# Reading mutations in a minibinder against an integrase domain protein

The target is an integrase catalytic domain-containing protein from Actinomycetes.

Target sequence: MISERPAEVEDRAVPGHWEGDLLMGRRQTAIGTLVERHTRYVMLFPLPDGNTAEAVRNQLAETVQRLPDHLWQSLTWDQGKEMAQHVQFSIDTGVDVYFCDPRSPWQRGSNENTNGLLRQYFPKGTDMSKLTQADLDQAAYSLNTRPRQTLSWMTPSDKLAEALR

Starting minibinder: SRERRRRELTGQLQHRIDIIDGLAERAEIAGARFRASGSDADRRVKEAFEFAFFDYLSGAVPDMLRKARELHALQ

Folding the sequences together gives this model.
Amino acid sequence: MISERPAEVEDRAVPGHWEGDLLMGRRQTAIGTLVERHTRYVMLFPLPDGNTAEAVRNQLAETVQRLPDHLWQSLTWDQGKEMAQHVQFSIDTGVDVYFCDPRSPWQRGSNENTNGLLRQYFPKGTDMSKLTQADLDQAAYSLNTRPRQTLSWMTPSDKLAEALR
Amino acid sequence: SRERRRRELTGQLQHRIDIIDGLAERAEIAGARFRASGSDADRRVKEAFEFAFFDYLSGAVPDMLRKARELHALQ
């Protein structure tokens, strides 16, 4: 539940707190999206084995390995079905998983903004099953190198580099 | 022992997982009924099950996170 998250997650002041979601395409295909709340840094992952909870868990765990462990403290996800997979993800990665309170839908603002930008690259109706990690990395790079007014015109990549220091 | 502790934590987590997934299934069924009917009565039932699911989840998550962290450390 977002209301049970540490205060630092709500404040966006401390790196390590991610929002996760699926961006849906045609015929229930999807890609995974991850946005770090402090830096606005975006990571995208494909779902080559479909969007079952197990397939998503496997791709999330793999994606977490691409950054240093200390940048992965928590992940906020939409309502969790098949809770065993979310628990196994936490066991495998050490990342705490939280779920949105359906009474407070405003709690995931970072993903809503990012999903809007991603639709410029992946319009509704896109067959997400055809997208490779390389395709997704290209779109993520474009977003991560774009100066953002909310970051005092720094890029998400610049902010991430500060967090790594 | 490390193995005995792993089995204890896994069993405790599985018990909570079973309850959560059962509540989630009931909320999904009520949601499907509301989507088919559009009635206010079905909407209220859907909302009641969603509230029960989230209420249980909220109370359970802190304990489940502690147990998951302990299992992570035991790997």

Every structure and outcome here is computed by comparing predicted complexes, and none is measured.

## 1. D21W+Q75R

Problem: What does D21W+Q75R do to the starting binder?

Solution: It underperforms badly in silico. Binder D21, in helix 1, hydrogen-bonds to the backbone of target M83, and the terminal Q75 to that of target I91. With larger side chains at both positions, the binder cannot be placed reliably, so its new contacts are unknown. The start remains the running best.

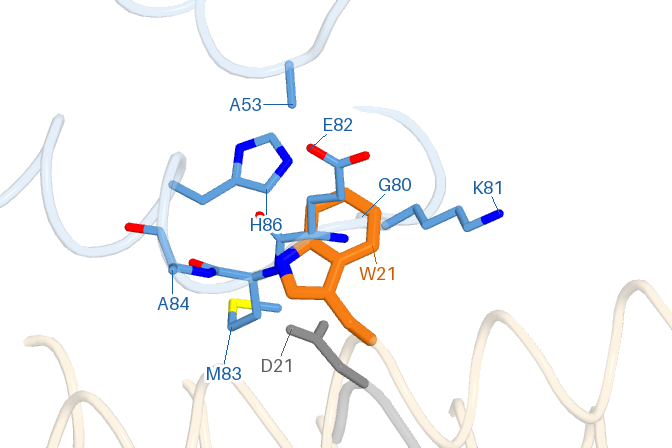
D21W overlaid on the earlier pose near target E82, M83 and A84, with the old side chain gray, the new one orange and target residues blue. The close-ups each come from a single predicted structure, whose polar contacts are dashed; some don't hold up in repeat predictions, and the text doesn't count them.

## 2. L13S+F54Y

Problem: How does the binder fare with the added hydroxyl groups of L13S+F54Y?

Solution: The pair is expected to hurt greatly and is dropped. Binder L13, in helix 1, rests against target V87, while F54, in helix 2, lies against target M1 and the C100 to P102 loop. Both mutations add polarity, which may weaken this packing, but no dependable complex emerges to show it.

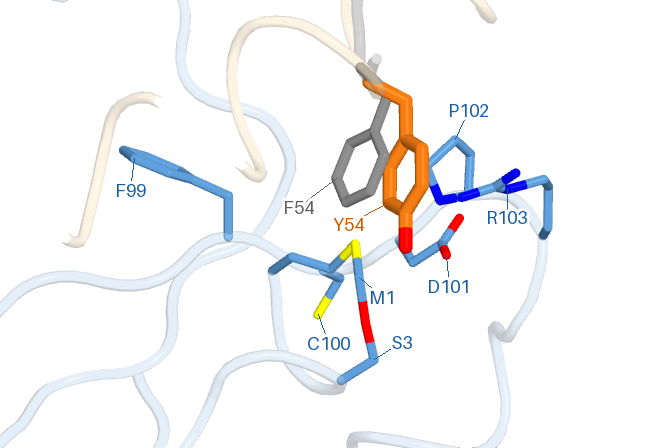
F54Y overlaid on the earlier pose, beside target M1, C100, D101 and P102.

## 3. F54E+H72R

Problem: What if F54E+H72R trades two rings in helix 2 for charged chains?

Solution: The variant underperforms the start by a wide margin in silico. Binder H72 normally sits against target I91, T93 and G94, at the end of a helix, and hydrogen-bonds to the I91 backbone. Flexible charged chains may replace the rings poorly, though the variant's placement is too uncertain to tell.

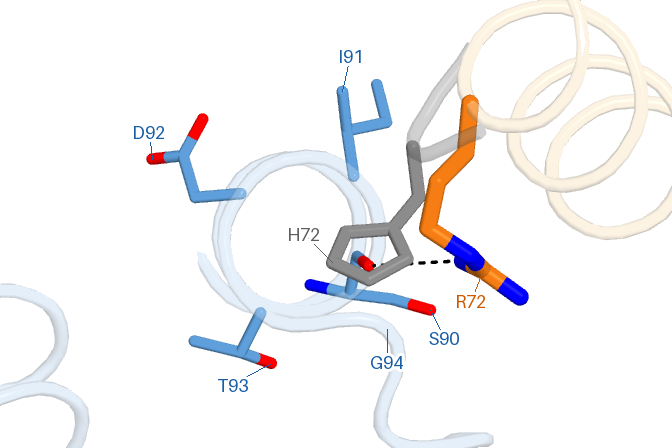
H72R with target residues S90 through G94.

## 4. F54M+A68M

Problem: Does F54M+A68M, which keeps both positions nonpolar, help or hurt?

Solution: It is expected to hurt severely, and no clear binding mode remains. Binder position 54 loses its flat ring, while A68, which only grazes target S90 and I91, grows much longer. Lost packing and new crowding are both plausible causes.

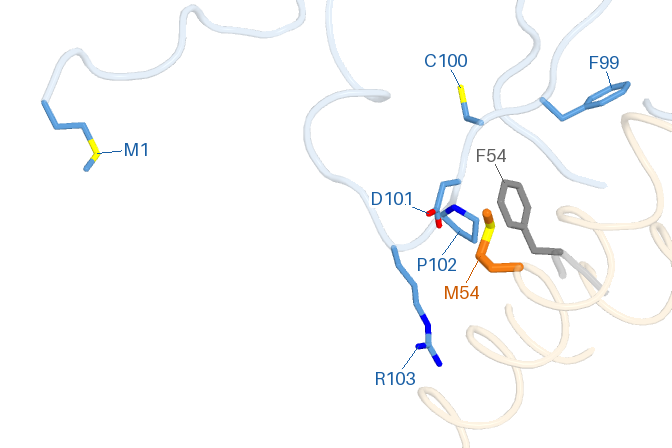
F54M with target M1 and F99 through R103.

## 5. L13E+D21L

Problem: Suppose L13E+D21L moves a negative charge along helix 1. What follows?

Solution: In silico, the variant heavily underperforms the start and has no settled position. Glutamate would bring charge to the nonpolar target V87, and a leucine side chain cannot hydrogen-bond to the target M83 backbone. Either could contribute.

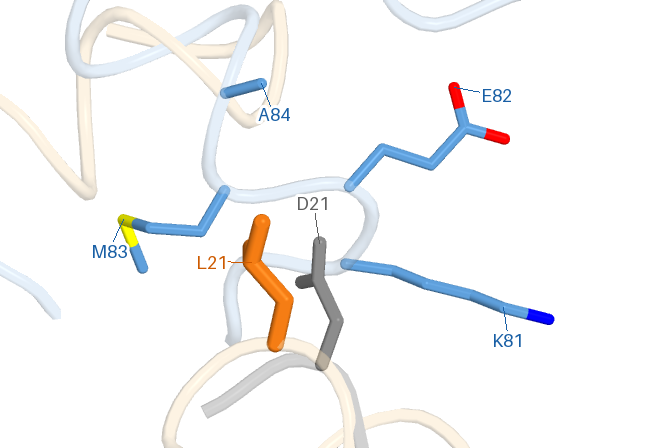
D21L superimposed on the earlier pose, near target K81 through A84.

## 6. E28W+F54V

Problem: What comes of adding one aromatic residue and removing another in E28W+F54V?

Solution: This is expected to hurt a great deal. Binder E28, in helix 1, forms a salt bridge with target K81 that tryptophan cannot keep, and valine has less reach toward target P102 than phenylalanine. With no trustworthy complex, both explanations remain inferences.

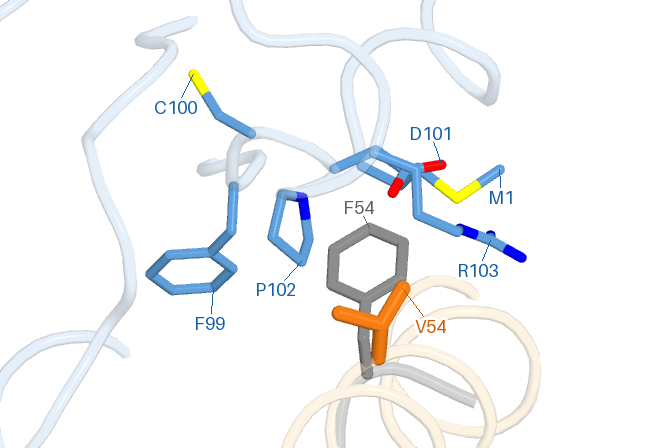
F54V overlaid on the earlier pose, beside target M1 and F99 through R103.

## 7. D21V+F51W

Problem: How does D21V+F51W compare with the start?

Solution: It underperforms sharply in silico, leaving the docking unresolved. Binder F51, in helix 2, leans on target R103, where tryptophan may fit differently. Valine removes the polar group facing target M83, and its branched shape is not ideal in a helix.

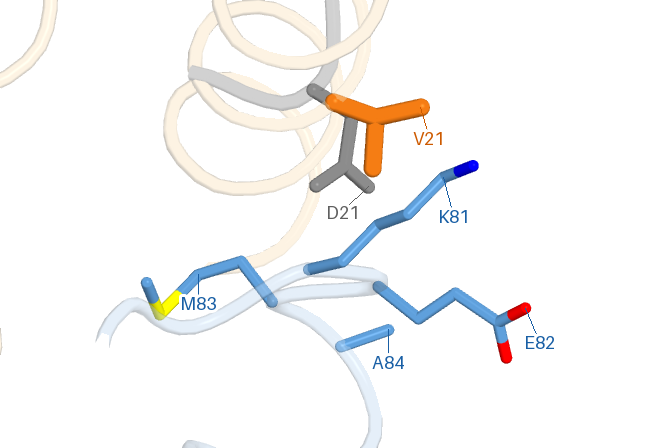
D21V set onto the earlier pose, near target K81 through A84.

## 8. G59N+H72N

Problem: What happens when G59N+H72N puts two asparagines into helix 2?

Solution: They are expected to hurt substantially. Binder G59 only brushes target E4, whereas H72 nestles against target I91, T93 and G94. Losing that ring is a tempting explanation, but the variant has no reliable placement and G59N cannot be cleared.

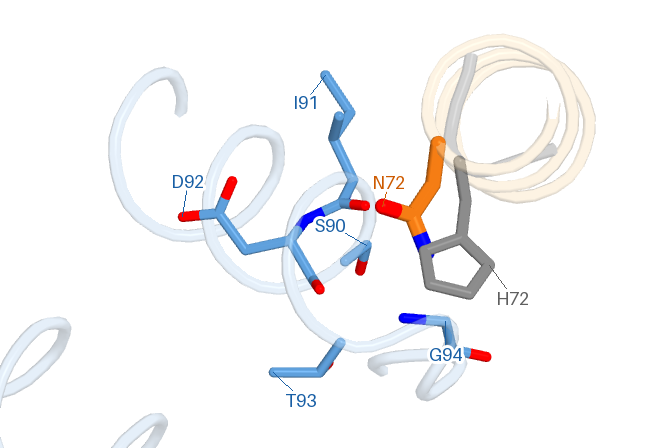
H72N overlaid on the earlier pose, beside target S90 through G94.

## 9. I17R+L57P

Problem: With a mutation in each helix, where does I17R+L57P land?

Solution: It underperforms the start drastically in silico, with no convincing complex. Binder I17 covers target M83, A84 and V87, and L57 meets target F99. Arginine would put charge on a hydrophobic patch, while proline, lacking a backbone amide hydrogen, probably disturbs helix 2.

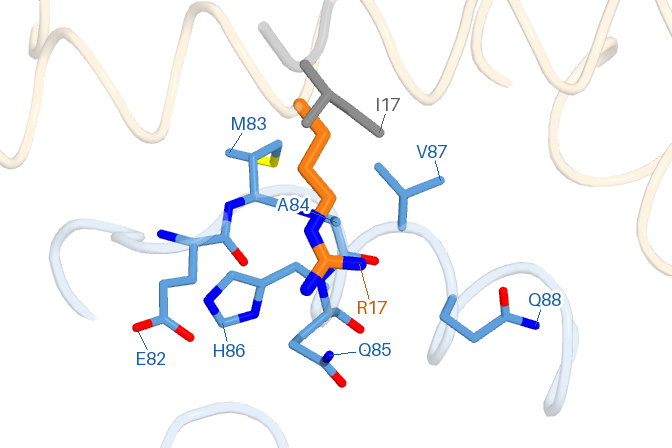
I17R superimposed on the earlier pose, near target M83, A84 and V87.

## 10. I17M+H72R

Problem: What should we expect from I17M+H72R?

Solution: The pair is expected to hurt greatly, and its geometry is uncertain. Methionine keeps binder position 17 hydrophobic, as target M83 and V87 presumably prefer. That casts suspicion on the recurring H72R, without isolating it.

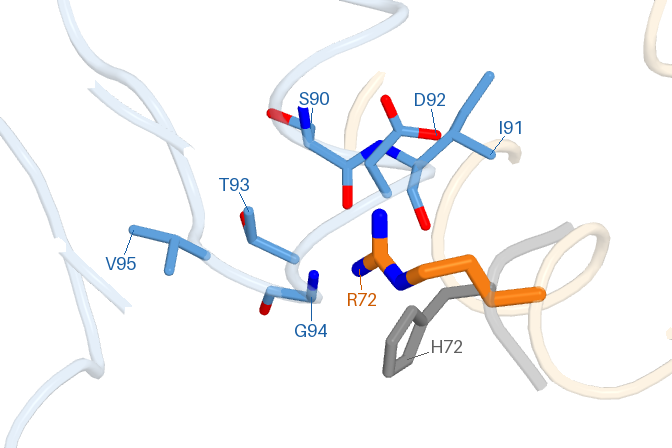
H72R set onto the earlier pose, beside target S90 through V95.

## 11. L13V+D21L

Problem: How does helix 1 take the aliphatic pair L13V+D21L?

Solution: The variant strongly underperforms in silico, so the start is still the running best. Valine shortens the reach toward target V87, and leucine puts a greasy group by the polar backbone of target M83. The prediction is too unsure to show which matters.

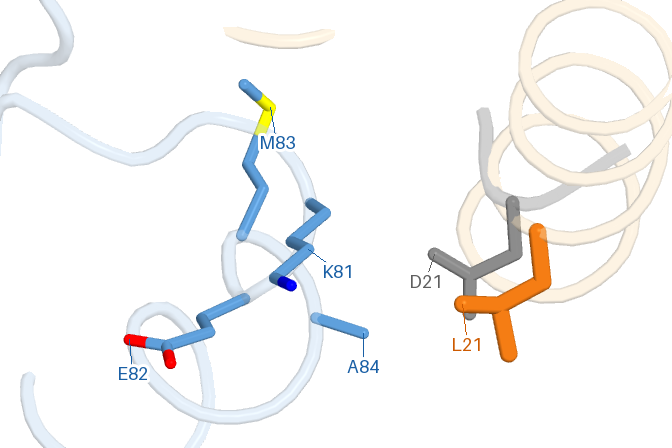
D21L with target K81, E82, M83 and A84.

## 12. S58Y+L65N

Problem: What is the effect of S58Y+L65N, both in helix 2?

Solution: It outperforms the start by a wide margin in silico and becomes the running best. Binder S58 scarcely reaches target M1 and E4. Y58 lies against both, as well as target F99 and D101, and hydrogen-bonds to the backbone of C100 and D101.

Binder L65 rests on target D96 and Y98, whereas N65 keeps the D96 contact and hydrogen-bonds to the target V97 backbone. Elsewhere, binder V61 gains target Y98 and binder A68 gains target I91, while binder F51 loses target R103. Pairing with exposed backbone along this strand and loop probably explains the gain, but neither mutation can claim it alone.

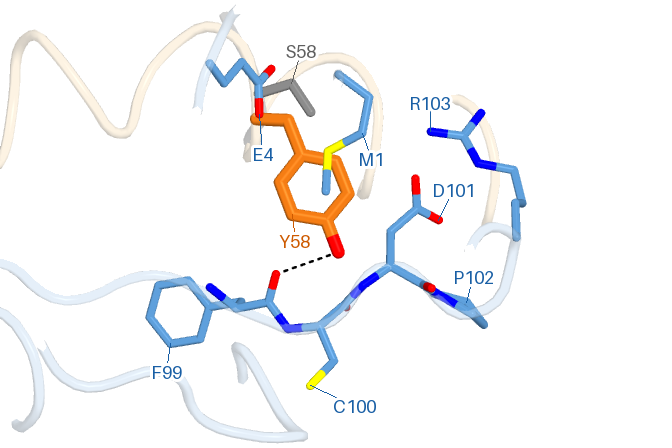
S58Y with target M1, E4, F99, C100 and D101.

## 13. D21N+F53I

Problem: With S58Y+L65N carried forward, what does D21N+F53I do?

Solution: It performs about the same in silico and is not kept. Binder N21 loses the hydrogen bond to target M83 and merely skims A84. In helix 2, I53 retains the contact of F53 with target G80 and adds K81. Binder F51 and F54 gain contacts along the target C100 to R103 loop, while binder I17 loses target M83. Gains may offset losses, and the D21 hydrogen bond appears dispensable here.

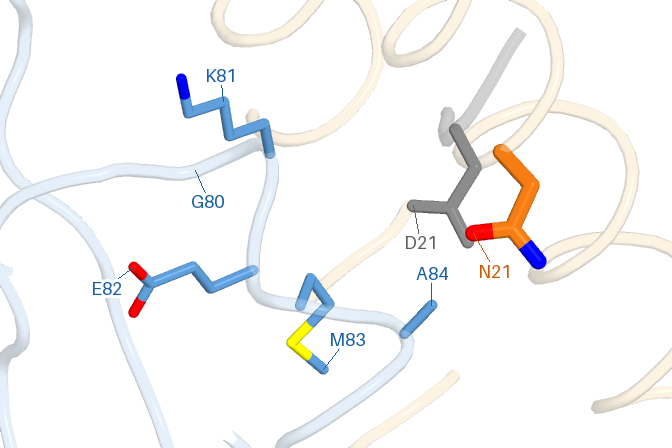
D21N with target residues G80 through A84.

## 14. N65Q+H72R

Problem: How do the longer side chains of N65Q+H72R compare with the running best?

Solution: They are expected to hurt severely and are discarded. Binder N65 bonds to the backbone of target V97, and binder H72 to that of target I91 and D92. Such bonds depend on distance and angle, so extra length may spoil them, although no credible complex is available to check.

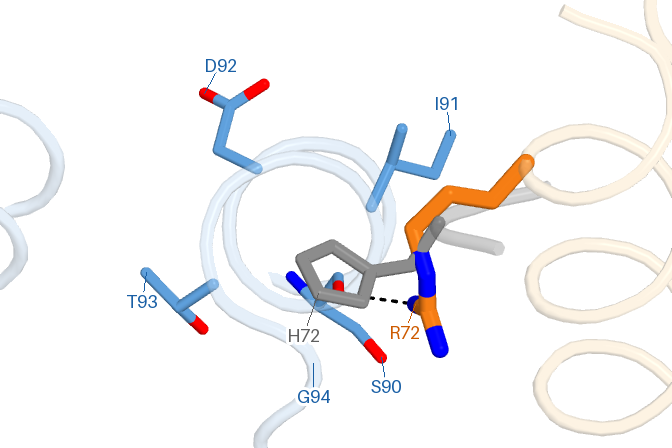
H72R beside target S90, I91, D92, T93 and G94.

## 15. A24Y+F53H

Problem: Does A24Y+F53H help or hurt?

Solution: It is expected to help, and the variant becomes the running best. In helix 1, binder A24 hardly reaches target K81, but Y24 lies against it. Binder H53 keeps the contact of F53 with target G80 and adds a hydrogen bond to its backbone. An aromatic face suits lysine's long hydrocarbon stem, and a polar ring suits glycine's accessible backbone, so either may contribute.

Binder D21, F51 and F54 also gain packing with target M83, R103 and C100, respectively, while binder Y58 and M64 lose target M1 and M83.

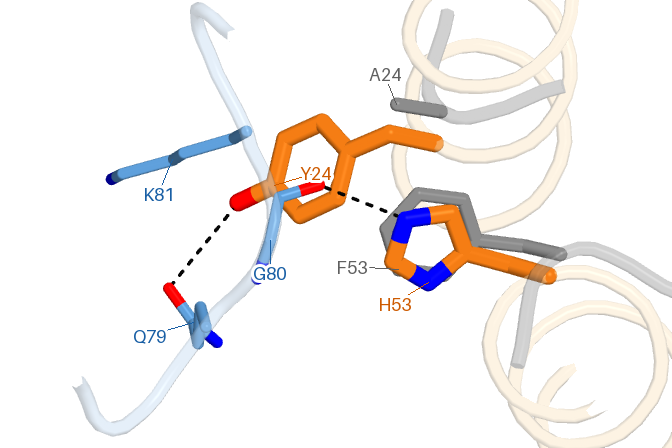
A24Y+F53H with target Q79, G80 and K81.

## 16. I17Y+V61L

Problem: What if I17Y+V61L enlarges a side chain in each helix?

Solution: The variant greatly underperforms the running best in silico and is set aside. Binder I17 fits against target M83, A84 and V87, yet Y17 only grazes A84 and V87. Binder V61 touches target Y98 and F99, and L61 keeps just F99. Binder I20 loses target M83, and binder D21 loses its bonds to the target backbone.

New contacts from binder Y58 to target E4 and binder R69 to target G94 do not compensate. The added bulk may push helix 1 away from the target.

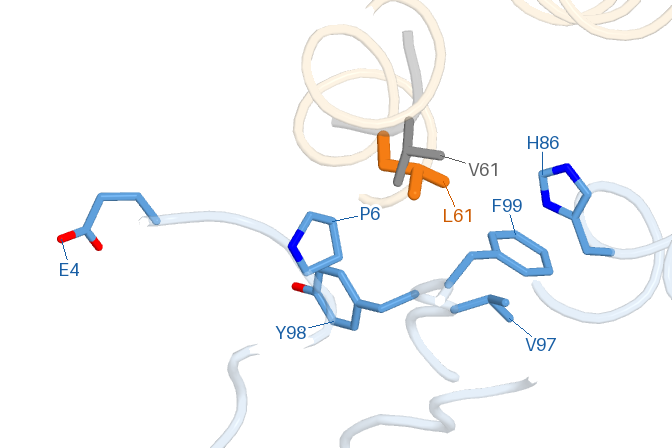
V61L with target V97, Y98 and F99.

## 17. Y24A+F54D

Problem: What results when Y24A+F54D restores an alanine and introduces an aspartate?

Solution: It underperforms in silico, leaving the running best unchanged. Binder A24 loses target K81, and D54 only skims target M1, P102 and R103, where F54 lay against C100 through P102. Binder H53 lets go of target G80, and binder D55 loses its salt bridge to target R103, although binder Y58 gains target F99 and C100. Lost aromatic packing at either position could explain the decline.

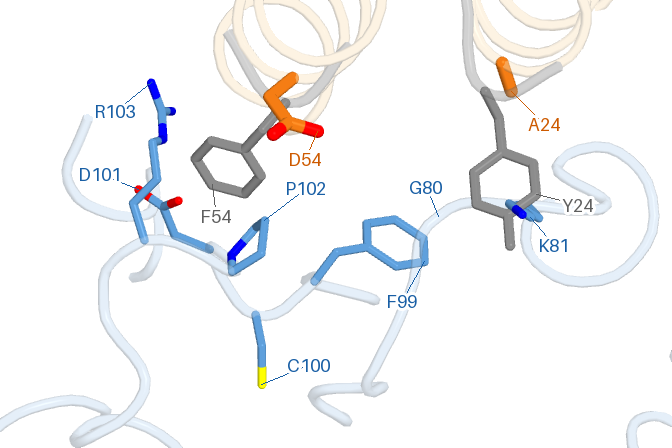
Y24A+F54D with target G80, K81 and F99 through R103.

## What this target wants from a binder

The best design overall carries A24Y+F53H+S58Y+L65N and far outperforms the start in silico, with a confidently predicted interface.

Final sequence: SRERRRRELTGQLQHRIDIIDGLYERAEIAGARFRASGSDADRRVKEAFEFAHFDYLYGAVPDMNRKARELHALQ

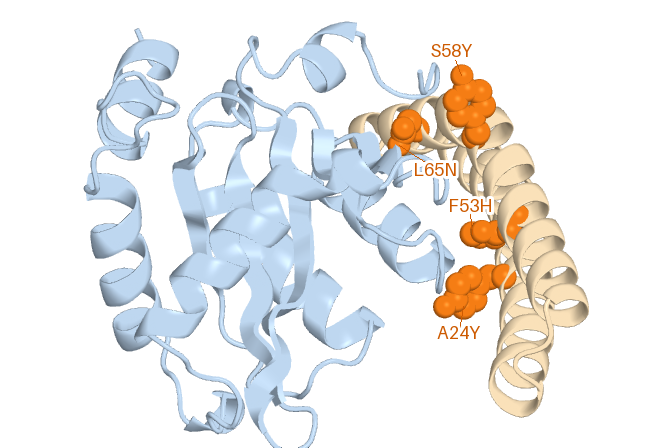
The whole final complex, with the target pale blue, the binder pale orange and side chains that differ from the start as orange spheres.

The predictions favor aliphatic side chains at the center: binder L13, I17 and I20 over target M83, A84 and V87, and binder L57 and V61 at target Y98 and F99. Rings suit the flanking loops, with binder Y24 and H53 at target K81 and G80, and binder F51 and F54 along target C100 to R103.

They also favor polar groups that reach the target's backbone, notably binder H53, N65 and H72, with a small polar residue at position 21. Binder D55 and R69 supply salt bridges to target R103 and D96. Binder Y58 shares the largest gain with N65, though its own contacts vary between models.

The predictions argue against charge or extra bulk at the hydrophobic center, proline in helix 2, hydrophobic residues at binder position 21, and replacing binder F54 or H72. Because every variant pairs two mutations, these preferences are inferences from combinations.